The binder covers a patch of an ImmA/IrrE family metallo-endopeptidase from Schleiferilactobacillus harbinensis. The patch consists of short strands, their connecting loops and the edge of a helix, where aliphatic and aromatic side chains lie among charged and polar groups. All structures and binding effects described here are computed, and none is measured.

Target sequence: MNSDLLDYLLGVAWDNGIGYKLTPMDDDHWLPVYLPTHNLIIINTNWYISQQIPLQLAHEIGHALNGDSEYEYQACFSASSKVENEATRRGLELIIPHVYENIEPCDANYQHFMEALAIPSHYTSMVVGIIDNFFIEREN

Starting design, a 64-residue minibinder: MKKYEFDKSKVSEVNASDLSFDQLVAFAAYQLGDLEESVLKELADFAKKHGIKLKVPAMKEVAQ

Modelled complex:
Amino acid sequence: MNSDLLDYLLGVAWDNGIGYKLTPMDDDHWLPVYLPTHNLIIINTNWYISQQIPLQLAHEIGHALNGDSEYEYQACFSASSKVENEATRRGLELIIPHVYENIEPCDANYQHFMEALAIPSHYTSMVVGIIDNFFIEREN
Amino acid sequence: MKKYEFDKSKVSEVNASDLSFDQLVAFAAYQLGDLEESVLKELADFAKKHGIKLKVPAMKEVAQ
């Protein structure tokens, strides 16, 4: 578990008035959820692929920042709707600048990044696009 | 609000839409503990609306 990344994301939630509860649940396949009425994120710290927890948290923060009140419940890595894809995009836009802030473009390795967080390969073009934009904006 | 006891030795997979609202709130409290009742109710509504499949210990209603 990358505790620095997780702490960073919790700080983002805190700074934006988003409540959170991180707790181990009996079912290690119980998915995260965002509850819009209470502006509250619930994360299962017993999730069976622990490397995915940072993106799970970032995805739910994405729902909160996007103002989503009606969205599909599904694994955050199942890109089946525009709302879910935009929540994932918003979450990656939080993660990538933090992870890459001290990395030069010649040292960037998106495959290593995706493997470390267990990000499904169908997000490759989204990840690469966000990394490329980060380096473009950093030069300006 | 009805109260339930849970038997962890008898777990089955059920669809949240097949459980009563009181059963869902009780299960949410069992899983998450000390959240406020309004939060547990929102979670129960969410689970029922989306037809979430849950692994639920057998529930026995308790007399009050």

Initially, the binder's first helix faces the target's Asp26 and Trp30, and the following loop lies against target Lys21 and Ile42. The second helix runs past target Leu35, Thr37 and His38 toward Tyr73. Every mutation is in the binder, and each variant is compared with its parent, the best design up to that point.

## Variant 1: positions 42 and 49

With alanine in place of Glu42 and asparagine in place of Lys49, the predicted effect is strongly negative. In the parent's second helix, Glu42 hydrogen-bonds to the backbone and side chains of target Thr37 and His38, while Lys49 only grazes target Glu70. The variant cannot be placed reliably. Alanine's inability to make those bonds is a plausible cause, although the mutations are not separated.

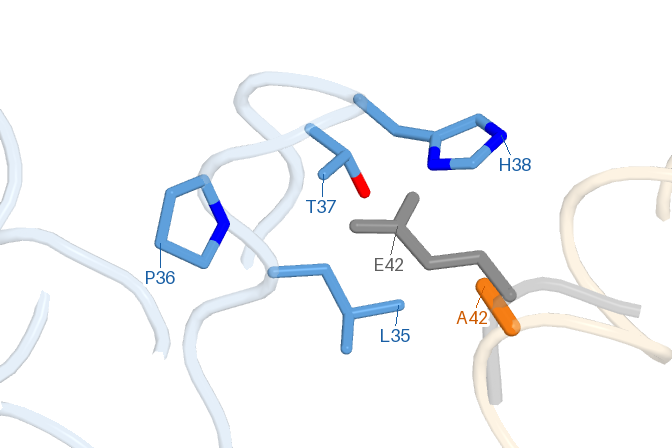
Alanine in place of Glu42 near target Leu35, Thr37 and His38, with the old side chain gray, the new one orange and target residues blue. Only one of the repeated predictions is pictured each time, with dashes for its possible hydrogen bonds; only those that persist from model to model count as bonds in the text.

## Variant 2: positions 32 and 43

Aspartate in place of Leu32, together with glycine in place of Leu43, is predicted to be severely damaging. These leucines rest against target Ile42 and Leu35, respectively, and without them no dependable binding mode emerges. Both mutations remove hydrophobic surface, and glycine may also weaken the second helix.

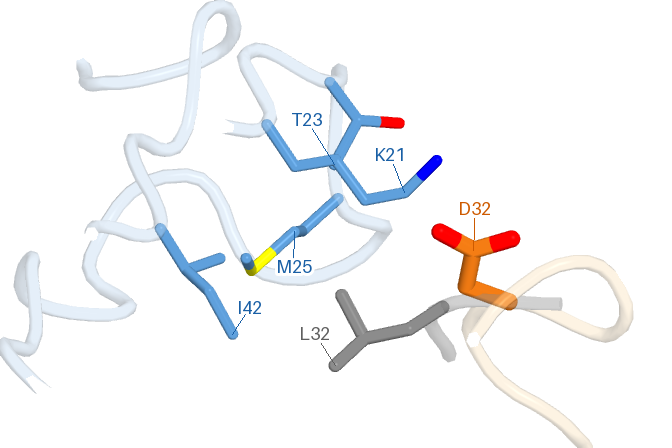
Aspartate in place of Leu32, overlaid on the parent's pose, near target Lys21, Met25 and Ile42.

## Variant 3: position 8

Proline in place of Lys8 is predicted to be tolerated, with essentially no change. Neither residue at this loop position makes lasting contact with the target. Elsewhere, binder Gln31 trades its hydrogen bonds to target Asp26 for contact with target Met25. The parent is retained.

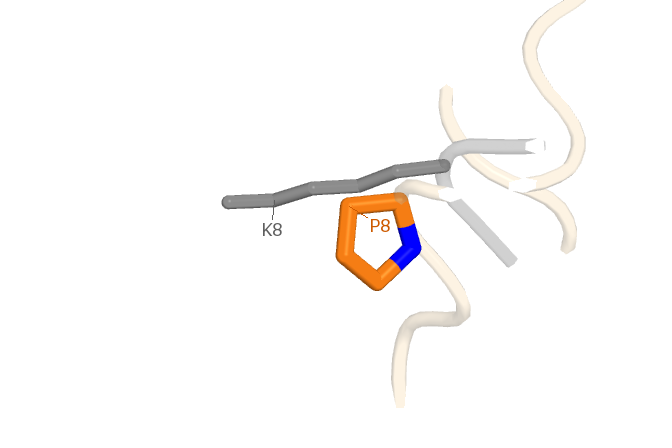
Proline in place of Lys8, with no target residue near enough to draw.

## Variant 4: positions 46 and 50

A variant with isoleucine in place of Phe46 and arginine in place of His50 is predicted to bind more tightly. In the second helix, Phe46 touches target Val33, Leu35, Tyr71 and Tyr73, whereas isoleucine reaches only Leu35. Arginine keeps histidine's contact with target Tyr73 and adds a hydrogen bond to it. That bond may outweigh the lost packing, but neither mutation is tested alone. Both pass into the new parent.

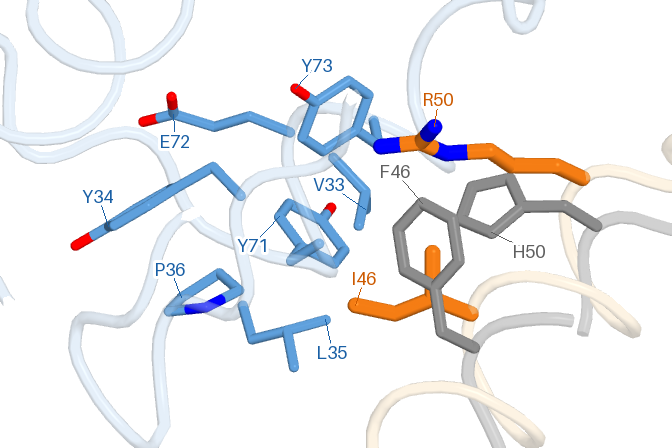
Isoleucine in place of Phe46 and arginine in place of His50, near target Val33, Leu35, Tyr71 and Tyr73.

## Variant 5: positions 17 and 35

Lysine in place of Ser17 and aspartate in place of Leu35 are together predicted to destabilize the complex greatly. Position 17 stays clear of the target. In the loop between the helices, binder Leu35 lies against target Lys21, and aspartate replaces this packing with a salt bridge, which apparently fails to compensate.

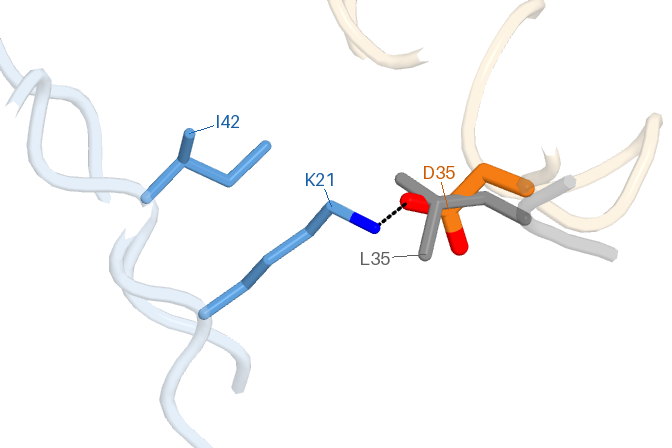
Aspartate in place of binder Leu35, near target Lys21 and Ile42.

## Variant 6: positions 31 and 49

The predicted effect of asparagine in place of Gln31, with leucine in place of Lys49, is negative. Gln31, in the first helix, touches target Asp26 and Trp30. Asparagine touches Met25 and Trp30 and hydrogen-bonds to the Asp26 backbone. In this parent, Lys49 forms a salt bridge with target Glu70, which leucine exchanges for contact with target Gln74. The lost charge pair may contribute.

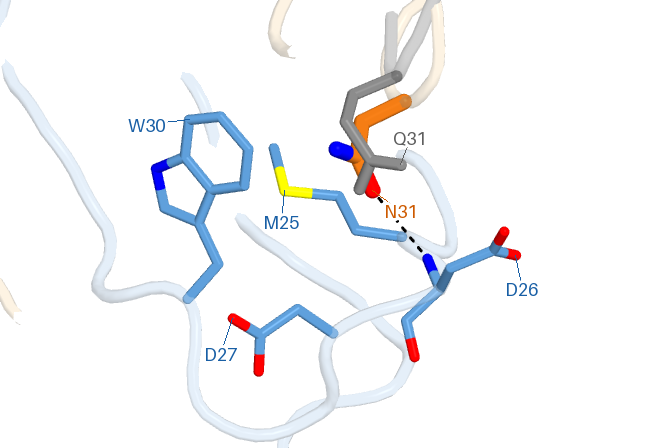
Asparagine in place of Gln31, near target Met25, Asp26 and Trp30.

## Variant 7: position 35

Aspartate in place of Leu35, this time alone, is predicted to be highly damaging. A salt bridge again replaces the packing on target Lys21, so this mutation suffices to explain variant 5. Binder Asp34 already pairs with that lysine in the starting design. A second carboxylate may add little while sacrificing hydrophobic cover for the lysine's hydrocarbon stem.

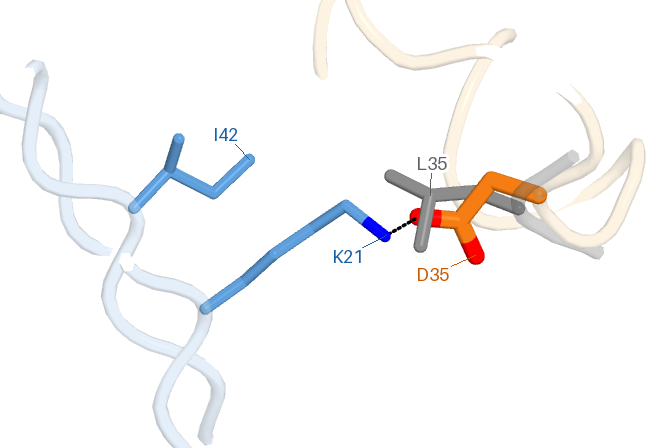
The lone mutation to aspartate in place of binder Leu35, beside target Lys21 and Ile42.

## Variant 8: position 49

With glutamine in place of Lys49, the binder is predicted to bind far more weakly. Neutral glutamine cannot maintain the salt bridge to target Glu70, and the binder's placement becomes uncertain. A positive charge seems useful here, but it cannot be the whole explanation, since variant 6 also lacks it and suffers less.

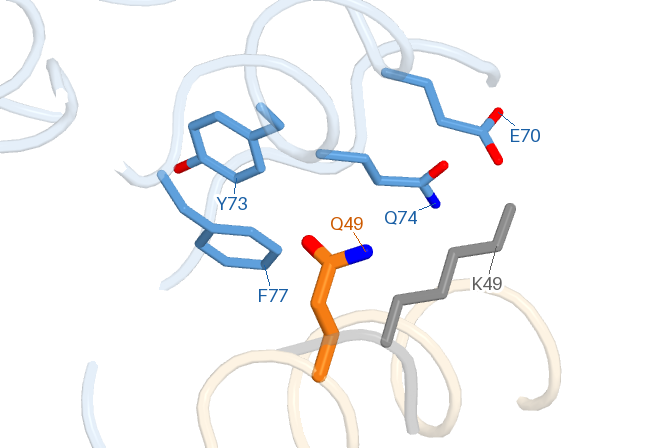
Glutamine in place of Lys49, near target Glu70, Tyr73 and Gln74.

## Variant 9: positions 31 and 43

Glutamate in place of Gln31, combined with serine in place of Leu43, is predicted to destabilize the complex. Glutamate keeps the contacts with target Asp26 and Trp30 and hydrogen-bonds to the backbone of target Asp26 and Asp27, but brings like charge close to Asp26. Serine still touches target Leu35, with less nonpolar surface. Either repulsion or thinner packing could be responsible.

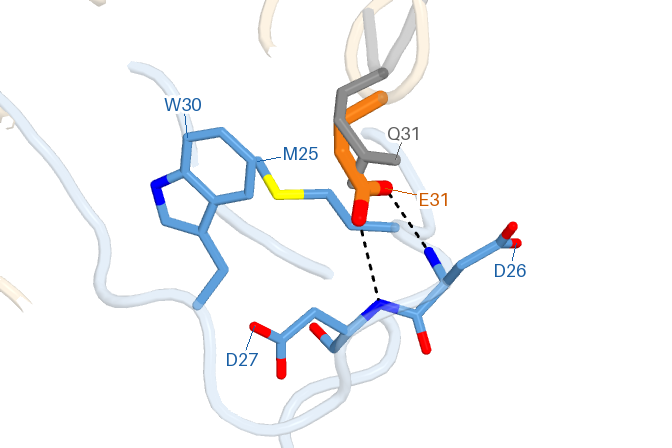
Glutamate in place of Gln31, near target Asp26, Asp27 and Trp30.

## Variant 10: positions 32 and 50

For lysine in place of both Leu32 and Arg50, the predicted effect is strongly negative. The parent's Leu32 sits against target Met25 and Ile42, and Arg50 hydrogen-bonds to target Tyr73. The variant has no trustworthy docked arrangement. As in variant 2, a charge at a hydrophobic contact is suspect, though losing arginine's broad guanidinium group may also matter.

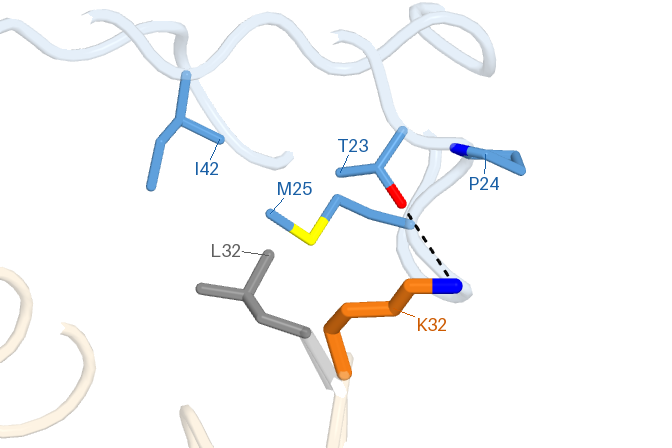
Lysine in place of Leu32, near target Met25 and Ile42.

## Variant 11: position 42

Lysine in place of Glu42 is predicted to be severely damaging. Glutamate accepts hydrogen bonds from the target loop at Thr37 and His38, whereas lysine can only donate them. The model no longer settles on a convincing complex, suggesting that this loop needs an acceptor.

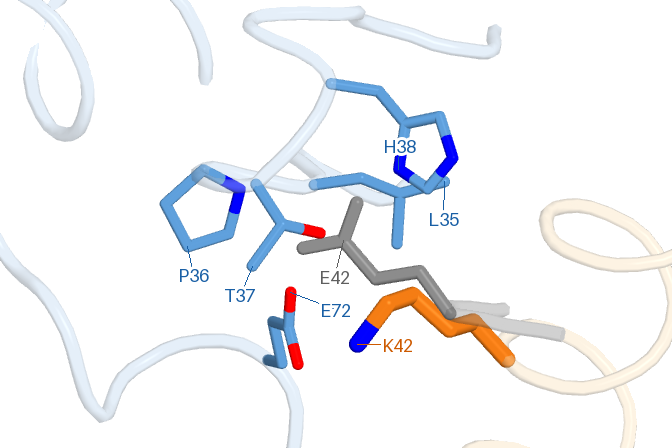
Lysine in place of Glu42, near target Leu35, Thr37 and His38.

## Variant 12: position 47

Tyrosine in place of Ala47 is predicted to be advantageous. Alanine, in the second helix, has no persistent target contact, while tyrosine both packs against target Trp30 and hydrogen-bonds to it. Binder Phe27 and Gln31 lose contact with that tryptophan, but binder Tyr30 gains a hydrogen bond to target Asp26, and binder Lys55 a salt bridge to target Asp27. An aromatic ring with a polar tip seems well matched to the indole. This variant becomes the parent.

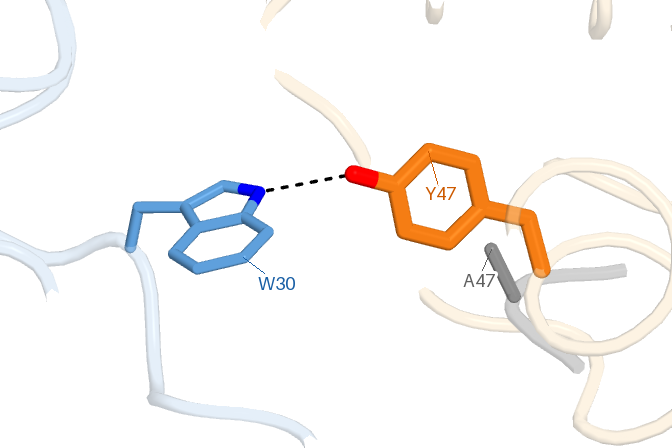
Tyrosine in place of Ala47, beside target Trp30.

## Variant 13: position 36

With aspartate in place of Glu36, the predicted effect is neutral. This loop residue keeps its charge and does not engage the target in either form. The parent stays.

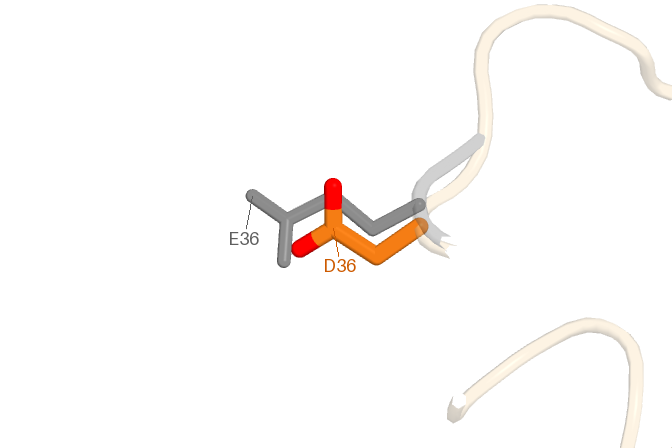
Aspartate in place of Glu36, with no target residue within drawing range.

## Variant 14: position 42

Glutamine in place of Glu42 is predicted to destabilize the complex greatly. The amide still hydrogen-bonds to the side chains of target Thr37 and His38, but no longer to their backbone. The salt bridge from binder Asp34 to target Lys21 also disappears. Together with the alanine and lysine variants, this suggests that the loop requires a carboxylate, with both oxygens able to accept hydrogen bonds.

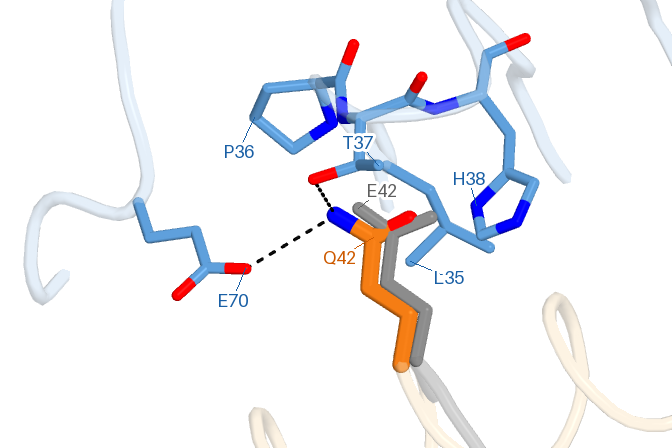
Glutamine in place of Glu42, near target Leu35, Thr37 and His38.

## Variant 15: positions 13 and 47

Given isoleucine in place of Glu13 and phenylalanine in place of Tyr47, the binder is predicted to bind more weakly. Position 13, in a strand, remains off the interface. Phenylalanine retains the packing on target Trp30 without the hydrogen bond, and binder Lys55 loses its salt bridge to target Asp27. The missing hydroxyl may matter, though isoleucine could act through the binder's fold.

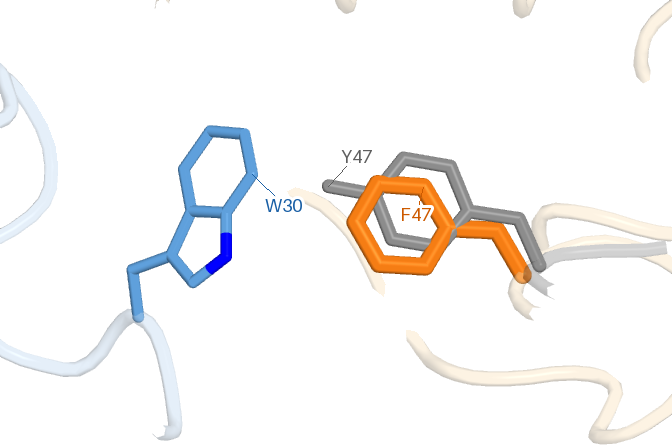
Phenylalanine in place of Tyr47, beside target Trp30.

## Variant 16: positions 35 and 47

Tyrosine in place of Leu35 and valine in place of Tyr47 have a strongly negative predicted effect. The new tyrosine keeps contact with target Lys21 and reaches target Leu40, while valine falls short of target Trp30. The salt bridges from binder Asp34 and Lys55 both vanish. Crowding near the lysine and loss of the ring at position 47 are both possible causes.

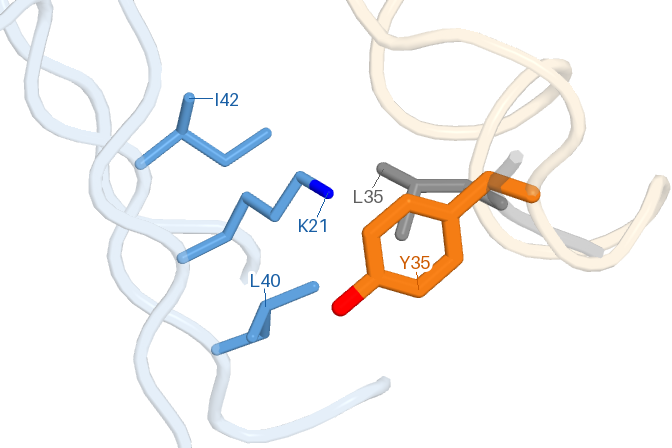
Tyrosine in place of binder Leu35, near target Lys21, Leu40 and Ile42.

## Variant 17: positions 46 and 47

Phenylalanine in place of both Ile46 and Tyr47 is predicted to be tolerated, leaving binding about the same. Phe46 regains target Val33, Tyr71 and Tyr73, while Phe47 touches target Trp30 without hydrogen bonding. Broader packing may offset the lost bond, or the hydroxyl may matter less than variant 15 suggests. Neither mutation is carried forward.

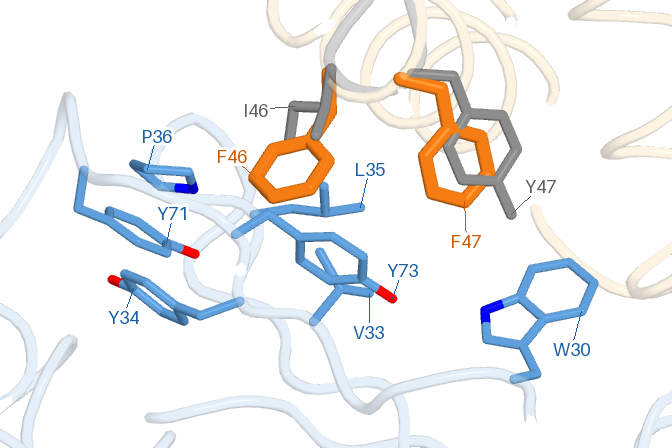
Phenylalanine in place of Ile46 and Tyr47, near target Trp30, Val33, Leu35, Tyr71 and Tyr73.

## Variant 18: positions 43 and 46

Phenylalanine in place of Leu43, with valine in place of Ile46, is predicted to be damaging. Leu43 lies against target Val33 and Leu35, but phenylalanine contacts target Trp30 instead. Valine still touches target Leu35. Binder Leu32 loses target Lys21 and Met25, and binder Asp34 loses its salt bridge, suggesting that the altered packing shifts the binder.

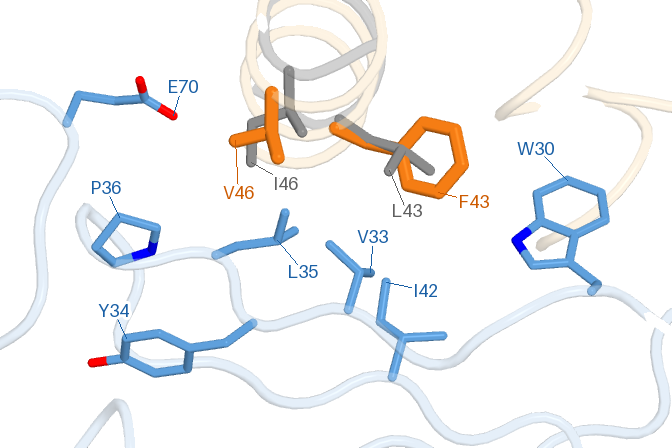
Phenylalanine in place of Leu43 and valine in place of Ile46, near target Trp30, Val33 and Leu35.

## What the predictions favor

The best design is variant 12, with isoleucine in place of Phe46, tyrosine in place of Ala47 and arginine in place of His50. It is predicted to bind far more tightly than the starting design, and its interface is modelled with confidence.

Final sequence: MKKYEFDKSKVSEVNASDLSFDQLVAFAAYQLGDLEESVLKELADIYKKRGIKLKVPAMKEVAQ

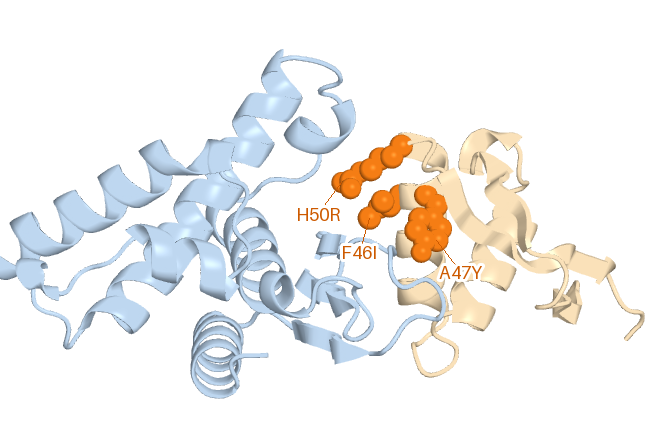
The final complex, with the target pale blue, the binder pale orange and side chains that differ from the start as orange spheres.

The predictions most clearly favor glutamate at binder position 42, bonding to the target's Thr37 and His38 loop, and leucine at binder position 35, lying against target Lys21 beside the salt bridge from binder Asp34. They also favor an aromatic residue at position 47, probably best tyrosine, against target Trp30. Lysine is preferred at position 49, although its salt bridge to target Glu70 is not among the final design's modelled contacts.

Evidence from paired mutations supports leucine at position 32 for target Met25 and Ile42, leucine at 43 for target Val33 and Leu35, isoleucine or phenylalanine at 46 for target Leu35, and arginine at 50 for target Tyr73. The predictions argue against replacing Glu42 even with its amide, putting charges in place of the interface leucines, and, more tentatively, placing an acid at position 31 beside target Asp26.